# Antibody Fv mutations against an acyl carrier protein

The target was an acyl carrier protein from Eubacteriales: MILQKVIRLLSDELGVDEANIGSSMSLEDLGVDEMAMDNLVMALESEYGLEVSPEQTDRFETVEDVASFVEDNLE

The starting Fv, with heavy (HC) and light (LC) chains each numbered sequentially, was: VH: EVKLVESGGGLVKPGGSLKLSCAASGFTISSSYMSWIRQTPEKRLEWVATIRKGGDRTYYPDSVKGRFTISKDNARNTLYLQMSSLRSGDTALYYCTRLDVRIRGFDVWGQGTTVTVSS VL: DVLMTQTPLSLPVSLGDQASISCRSSQSLHESFGYTYLEWYLQKPGQSPKLLIYKVSNRASGVPDRFSGSGSGTDFTLKISRVEAEDLGVYYCFQSTQLLMTFGSGTKLEIK

Co-folded model of the target and the binder:
Amino acid sequence: MILQKVIRLLSDELGVDEANIGSSMSLEDLGVDEMAMDNLVMALESEYGLEVSPEQTDRFETVEDVASFVEDNLE
Amino acid sequence: EVKLVESGGGLVKPGGSLKLSCAASGFTISSSYMSWIRQTPEKRLEWVATIRKGGDRTYYPDSVKGRFTISKDNARNTLYLQMSSLRSGDTALYYCTRLDVRIRGFDVWGQGTTVTVSS
Amino acid sequence: DVLMTQTPLSLPVSLGDQASISCRSSQSLHESFGYTYLEWYLQKPGQSPKLLIYKVSNRASGVPDRFSGSGSGTDFTLKISRVEAEDLGVYYCFQSTQLLMTFGSGTKLEIK
Repeated sequence: MILQKVIRLLSDELGVDEANIGSSMSLEDLGVDEMAMDNLVMALESEYGLEVSPEQTDRFETVEDVASFVEDNLE
Repeated sequence: EVKLVESGGGLVKPGGSLKLSCAASGFTISSSYMSWIRQTPEKRLEWVATIRKGGDRTYYPDSVKGRFTISKDNARNTLYLQMSSLRSGDTALYYCTRLDVRIRGFDVWGQGTTVTVSS
Repeated sequence: DVLMTQTPLSLPVSLGDQASISCRSSQSLHESFGYTYLEWYLQKPGQSPKLLIYKVSNRASGVPDRFSGSGSGTDFTLKISRVEAEDLGVYYCFQSTQLLMTFGSGTKLEIK
């Protein structure tokens, strides 16, 4: 399930317990700064082979935004 | 056959500027992450810059941030490194590389071009 | 920044010996979708560096099976089960789990 994989990725990247990451939580409130966002994007590109544009990352406001993007772009 | 060829190195005084070029063949840089890696006279390898395949984001270590700019020209299939405010510590052999995002590693390397910063 | 420390800096060996090179990170290299992005490169004399191992333990194409990588967290090891003359050069570990990406200091493998 993509949402759980994104939550685990954020947990690993930020050092935050998965149990404390909700789907509607803001990436900014979780502490995702510019460098953390770049790491997140690189991880998504490595795992899923996706092309992630700046316009697409601008739409990443919440945890579920990331999961929905991945789901919408999977083959 | 995938190949990278660097050029534009030379001798420059501290505070000077230099632009390096890297011609790619056998693949399209518009579809690749590209990087510059340098090797110091002490044989240390240092990551210098990365540009995403779309050219929309660039990444640098603090040691060169604000002084170096990585860019690419997709029509010429060429990667660039614009260096300014050069210091003696920037003396190195500069490699053009392709970053394979699946492994996050450098799978293609050029032969390098030498930059010497000396008064 | 993640500092990568290699030991030893110089490793003299006889042909046929086992060699072991250590790489330690200043902080744990977190997994990204279950992977740790830790690589090993070999630079033979007069050549550009060449990828040997990616994601801790995977051999790159054409790399002999006498090379093996292992480790997790902060401690990583490259082993060469039987050193051959073609294995001589400088070995670098590299982490790309996190920006900023960083290389180890290098380990020179040489005949003695």

All structures and changes in binding described here were predicted by computer, and none was measured in an experiment.

## HC V101Y

The HC V101Y mutant came out behind the starting design in the prediction. Valine at this position in CDR-H3 had formed a hydrogen bond to target S46 through its backbone. With tyrosine there, the Fv could no longer be placed on the target with confidence. Since tyrosine offers the same backbone groups, the likelier difficulty was that its large ring did not fit where the loop approached the target helix. The starting design remained the current lead.

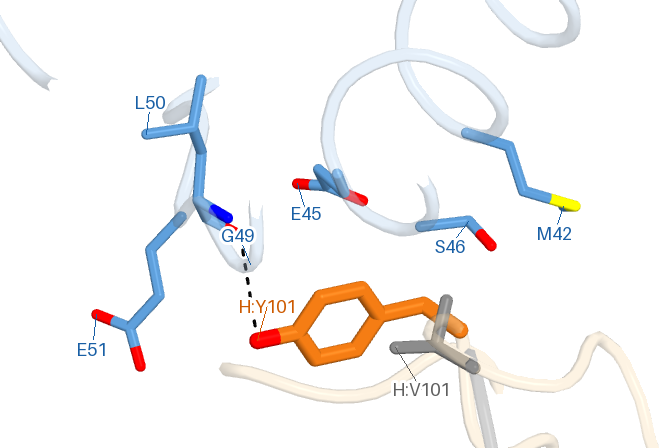
HC V101Y near target M42, E45, S46 and E51, with the old side chain in gray, the new one in orange and target residues in blue. Throughout, dashed lines are the polar contacts of just the one model drawn; the text follows the consensus of the predictions, so the two can differ.

## HC R57Y

HC R57Y, in CDR-H2, also fell behind the current lead and was dropped. The arginine had made a salt bridge with target D38 and a hydrogen bond to target T57, whereas the mutant yielded no reliable binding geometry. Tyrosine can donate a hydrogen bond but has no positive charge, which probably mattered against so acidic a surface.

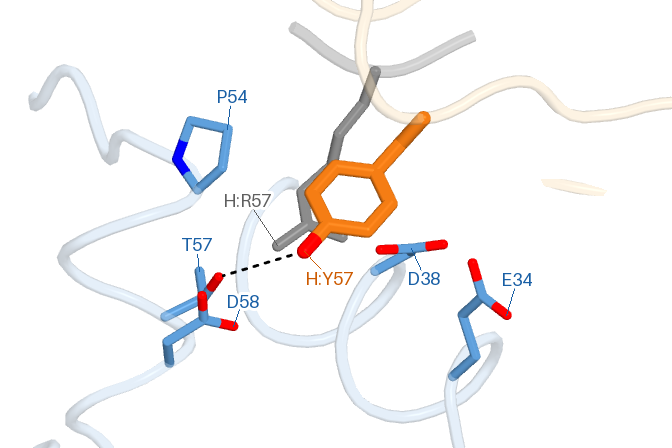
HC R57Y with target E34, D38, P54, T57 and D58.

## LC S96F

The prediction put LC S96F ahead, and it became the current lead. Serine at this CDR-L3 position had made no consistent contact with the target, but phenylalanine rested against target M42. HC Y33 also gained contact with that methionine, and HC R57 added packing and a salt bridge with target E34.

In exchange, HC R52 lost its salt bridge with target E45 and its hydrogen bond to the backbone of target V52, while HC R57 let go of target T57. The flexible, nonpolar side chain of methionine sits well against aromatic rings, and enclosing it more fully plausibly helped to outweigh these losses.

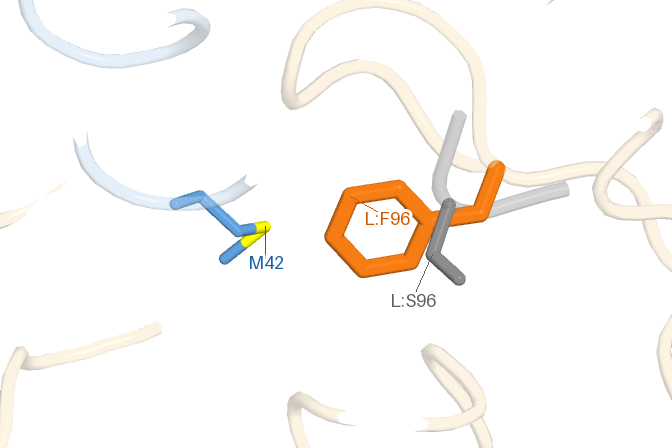
LC S96F beside target M42.

## LC H30L

The CDR-L1 mutant LC H30L came out far behind the current lead and was discarded. Histidine had lain against target D12 and E13 and formed a hydrogen bond to the backbone of the former. Leucine made no lasting contact. The hydrogen bonds from the LC F33 backbone to target D12 and from LC Q98 to the target E13 backbone disappeared too, as did the packing of HC Y33 against target E45.

A new hydrogen bond from HC R102 to the backbone of target S46 did not compensate. This acidic patch seemed to need a polar partner, and a hydrocarbon side chain had no hydrogen bond to offer it.

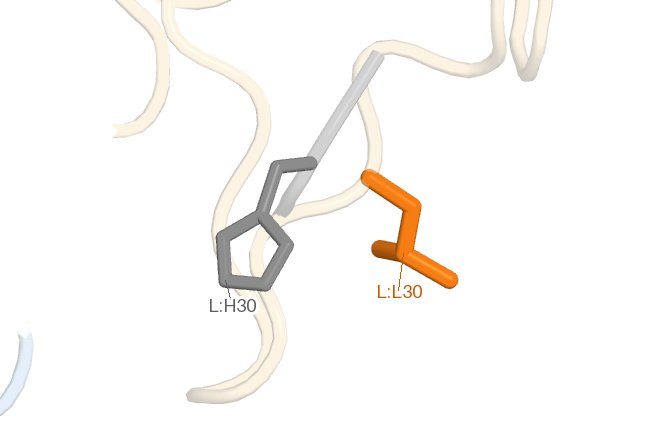
LC H30L, with the old binder superimposed on the new pose and no target residue near enough to be drawn.

## LC F96W

LC F96W finished far behind in the prediction, so phenylalanine stayed. Tryptophan still touched target M42, but the surrounding interface suffered. HC R104 came away from that methionine, HC Y33 stopped packing against target E45, and the LC L99 backbone lost its hydrogen bond to target N39. Taken together, the variants at this position suggested a space of limited size, in which serine fell short, phenylalanine fitted and the larger indole displaced its neighbors.

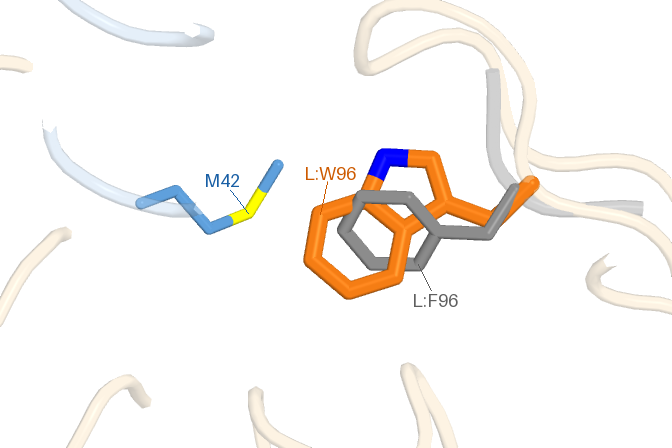
LC F96W beside target M42.

## HC K53S

With HC K53S, in CDR-H2, the design came out ahead, and this mutant took over as the current lead. Lysine had only grazed target L50 and E51, and serine kept a similarly faint contact with the glutamate. Elsewhere, HC R57 ceased to pack against target E34, and the LC F33 backbone lost its hydrogen bond to target D12.

These contacts did not explain the gain. The lysine had formed no salt bridge despite the nearby acid, so it may have been a long, flexible side chain that took up room for little return.

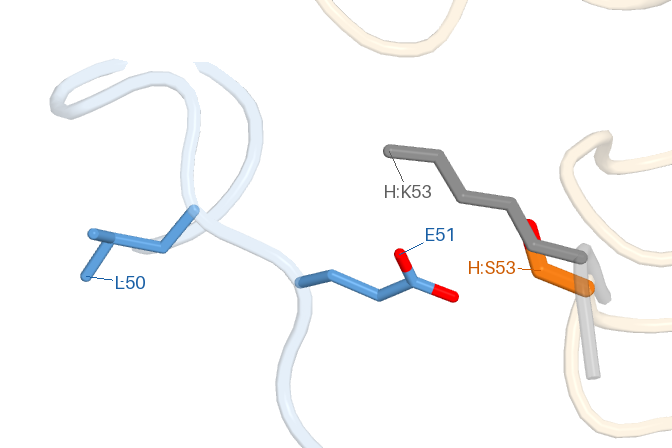
HC K53S with target L50 and E51.

## HC Y33D and HC R104W

Combining HC Y33D with HC R104W left the design far behind the current lead, and neither mutation was kept. In CDR-H1, the tyrosine had packed against target E45 and formed a hydrogen bond to it. In CDR-H3, the arginine had lain along target M42 and bonded to target S46. The double mutant had no dependable modelled pose.

Aspartate would have brought a negative charge toward a glutamate, and tryptophan might have crowded the methionine. Either could have been responsible, since the mutations were not tested separately.

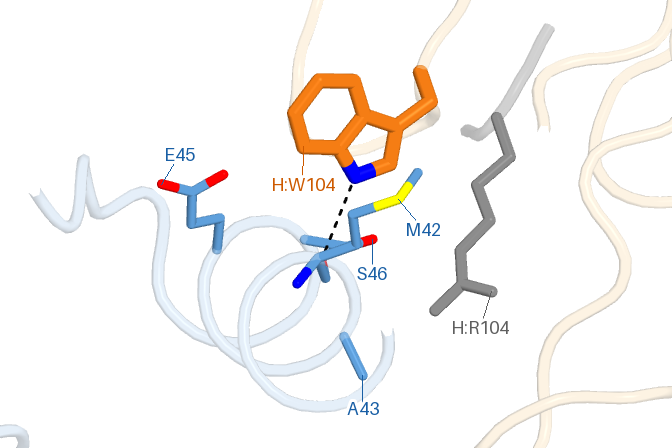
HC R104W with target M42, A43, E45 and S46.

## LC Y37Q

LC Y37Q came out about level in the prediction and was not adopted. The CDR-L1 tyrosine had just brushed target S46, and glutamine made no persistent contact. HC R57 regained its packing against target E34, and the HC R102 backbone formed a hydrogen bond to target S46, with no clear net effect. The ring appeared to contribute little to recognition.

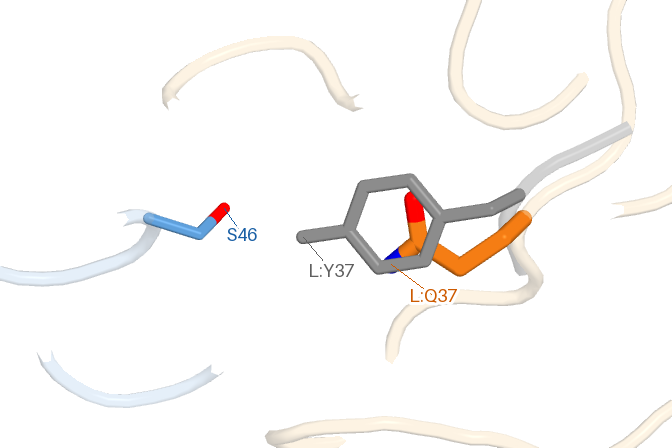
LC Y37Q near target S46.

## HC L99Y

The prediction placed HC L99Y far behind, and the current lead kept its leucine. This CDR-H3 residue had no regular contact with the target, yet its replacement left the arrangement of the complex uncertain. No lost side-chain contact could account for that. The leucine may have supported the loop or the packing between the two chains, in a space unsuited to a longer, rigid ring with a polar tip.

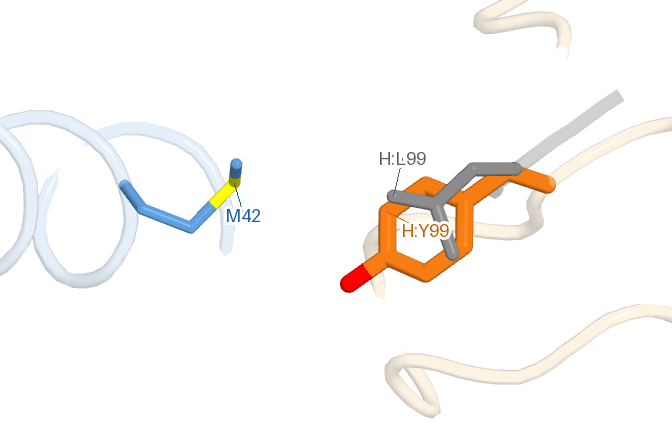
HC L99Y with target M42.

## HC R102N

HC R102N, also in CDR-H3, roughly tied with the current lead and was not carried forward. Arginine had made only glancing contact with target E45 and S46, whereas asparagine formed a hydrogen bond to that serine. HC R104, however, lost its own bond to the same residue, so the serine had in effect changed partners.

Farther away, HC R57 packed against target E34 and the LC F33 backbone bonded to target D12, while LC Q98 lost a hydrogen bond to target E13. The gains and losses apparently cancelled.

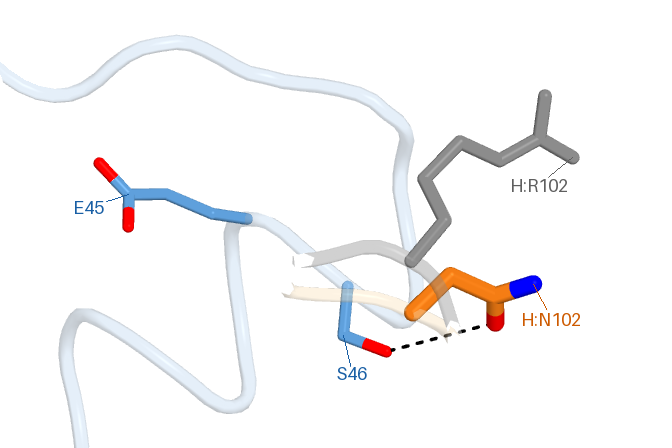
HC R102N with target E45 and S46.

## HC S53H and HC R102A

The double mutant HC S53H with HC R102A came out ahead in the prediction and became the current lead. Where serine had scarcely reached target E51, histidine packed against it and formed a hydrogen bond to target E45. The alanine kept only a marginal contact with target S46, but neighboring HC V101 now packed against that residue, and HC R57 again rested against target E34.

Histidine offers a compact ring that can both pack and bond to a carboxylate, which may have suited this site better than either lysine or serine. Removing a little-used arginine may also have let CDR-H3 settle closer. Neither mutation could be credited alone.

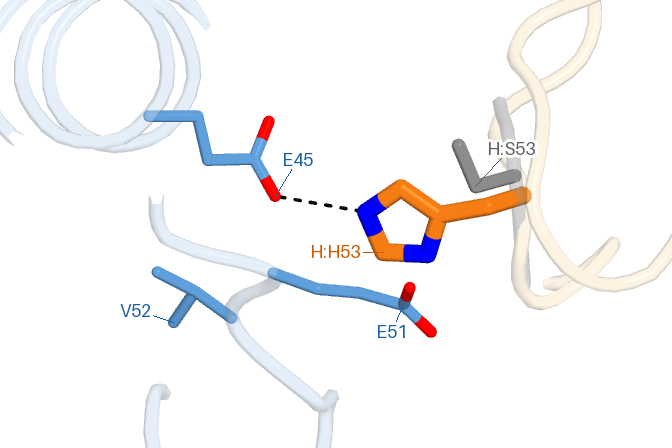
HC S53H with target E45, E51 and V52.

## LC E31N and LC Y35K

Together, the CDR-L1 mutations LC E31N and LC Y35K fell behind the current lead and were set aside. Asparagine, like the glutamate before it, only skirted target D12. Lysine turned the faint contact of tyrosine with target E47 into a salt bridge. Hydrogen bonds also appeared from HC R52 to the target V52 backbone and from LC Q98 to target N39.

Against this, HC R52 lost a salt bridge with target D38, HC Y59 left target M35, and LC F33 left target A43. An exposed ion pair competes with water and may have been poor payment for the lost packing, although the effects of the two mutations could not be separated.

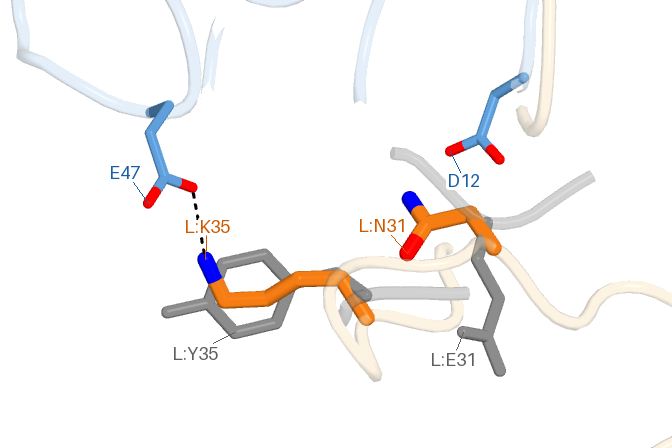
LC Y35K and LC E31N with target D12 and E47.

## HC S31N

HC S31N made no appreciable difference to the prediction, and the current lead stood. Both serine and asparagine at this CDR-H1 position lay at the very limit of contact with target E51. The salt bridge between HC R52 and target D38 disappeared without evident cost, which suggested that this particular pairing was dispensable.

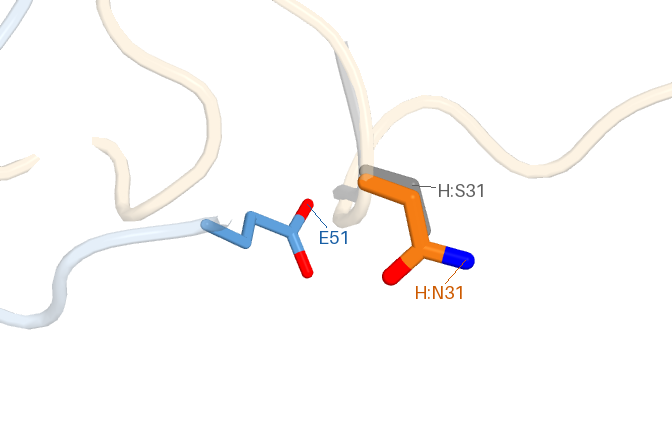
HC S31N near target E51.

## HC R52I and HC H53N

The CDR-H2 mutant carrying HC R52I and HC H53N came out behind and was not retained. Isoleucine touched target D38 but could not reproduce the salt bridge of arginine. Asparagine hardly reached target E45, giving up both the hydrogen bond that histidine had made there and its packing against target E51.

HC D56 also lost contact with target P54, HC R57 its salt bridge with target E34, and LC F33 its packing against target L44, while LC Y35 gained a hydrogen bond to target E47. A poorer match between the loop and the target's acids was a reasonable explanation, but the share of each mutation remained unknown.

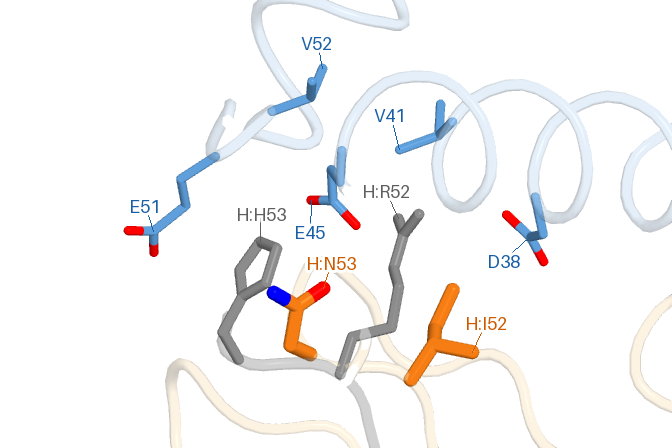
HC H53N and HC R52I with target D38, V41, E45, E51 and V52.

## HC R104K

HC R104K ran about even with the current lead, which kept its arginine. Lysine preserved the CDR-H3 contact with target M42 but not the hydrogen bond to target S46. LC Y37 bonded to that serine instead, LC Y35 bonded to target E47, and HC V101 reached the methionine. Meanwhile LC F33 withdrew from target L44 and Y48, and the LC L99 backbone lost its bond to target N39. Arginine and lysine share a positive charge and a long aliphatic stem, which may have mattered more here than the exact terminal group.

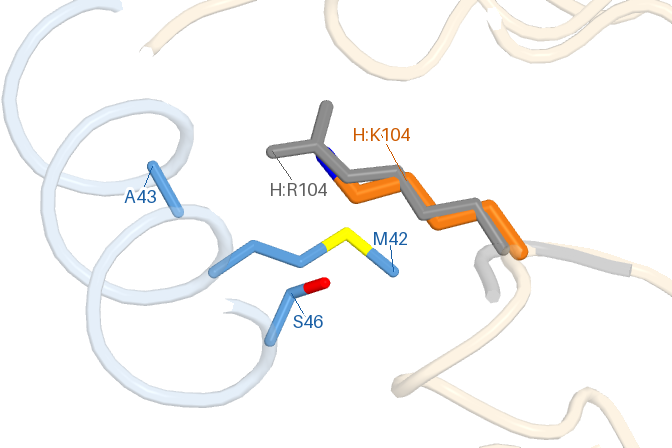
HC R104K with target M42, A43 and S46.

## HC S32T and LC E31K

Pairing HC S32T with LC E31K left the prediction essentially unchanged, and neither was taken up. The CDR-H1 position stayed clear of the target as either serine or threonine. In CDR-L1, lysine packed against target D12, which glutamate had only approached, and the LC S32 backbone formed a hydrogen bond to the same aspartate.

HC R52 traded its salt bridge with target D38 for one with target E45 and a hydrogen bond to the target V52 backbone. HC Y59 lost its packing against target M35 and its hydrogen bond to target D38. A seemingly favorable charge reversal thus came with rearranged contacts but no net benefit.

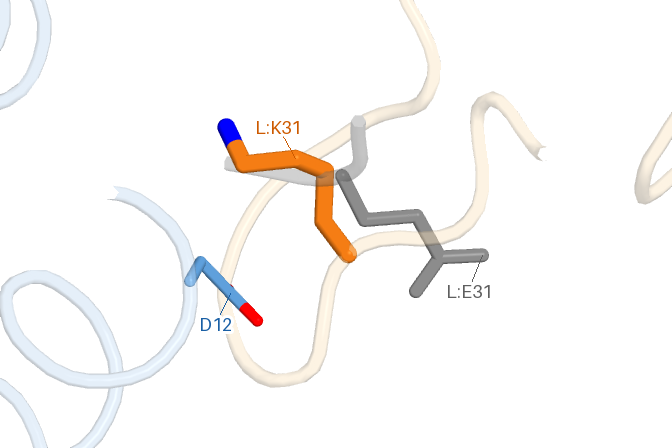
LC E31K beside target D12.

## HC T58Q

HC T58Q came out about level with the current lead and was left out. Neither threonine nor glutamine engaged the target consistently, although the CDR-H2 residues on both sides did. The side chain probably pointed away from the interface.

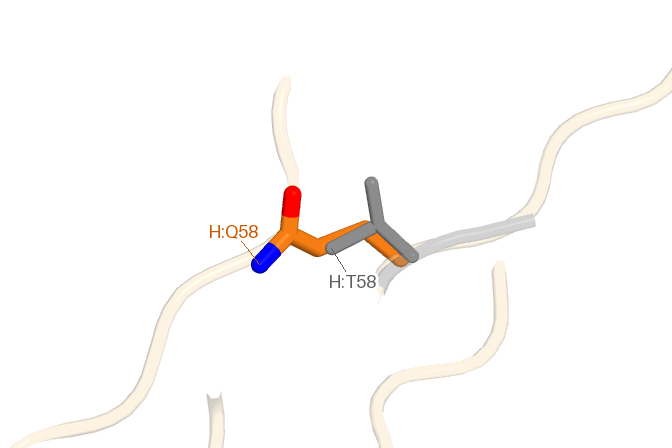
HC T58Q, with no target residue close enough to be drawn.

## The resulting design

The best design overall carried LC S96F, HC K53H (reached by way of serine) and HC R102A. It came out far ahead of the starting Fv in the prediction, and its interface was modelled with confidence.

Its sequence was: VH: EVKLVESGGGLVKPGGSLKLSCAASGFTISSSYMSWIRQTPEKRLEWVATIRHGGDRTYYPDSVKGRFTISKDNARNTLYLQMSSLRSGDTALYYCTRLDVAIRGFDVWGQGTTVTVSS VL: DVLMTQTPLSLPVSLGDQASISCRSSQSLHESFGYTYLEWYLQKPGQSPKLLIYKVSNRASGVPDRFSGSGSGTDFTLKISRVEAEDLGVYYCFQFTQLLMTFGSGTKLEIK

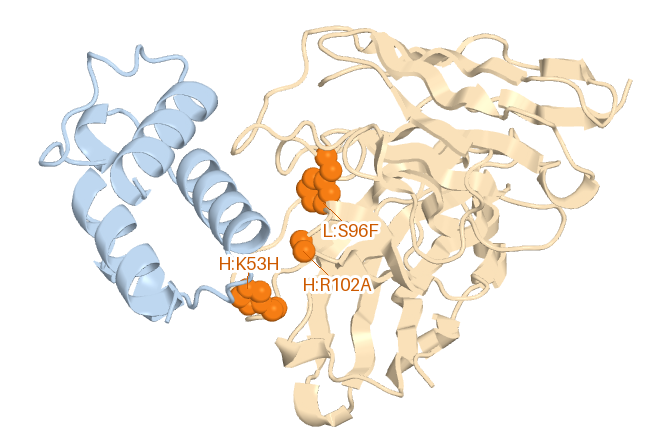
The whole final complex, with the target in pale blue, the binder in pale orange and the side chains that differ from the start as orange spheres.

## What the predictions favored

The predictions favored close, uncrowded packing around target M42, supplied by LC F96, LC L99, HC Y33 and HC R104. Phenylalanine was the best size tried at LC 96, and either arginine or lysine served at HC 104. LC F33, which was never mutated, covered another patch that included target L9, A43, L44 and Y48.

The target's acids were best met by positive charges and hydrogen-bonding side chains. These included arginine at HC 57 for target E34 and D38, supported at the latter by HC R52 and HC Y59. HC Y33 and HC H53 answered target E45, while LC H30 bonded to the target D12 backbone and LC Q98 to target E13. Beside target S46, the preferred design had compact residues, valine at HC 101 and alanine at HC 102.

The changes to avoid were oversized rings at LC 96, HC 99 and HC 101, leucine at LC 30, and tyrosine in place of the charge at HC 57. Also disfavored, though only tested as pairs, were HC Y33D with HC R104W, HC R52I with HC H53N, and LC E31N with LC Y35K. Mutations at fringe positions such as HC 31, HC 58 and LC 37 offered little, and a new salt bridge or hydrogen bond was no guarantee of better predicted binding.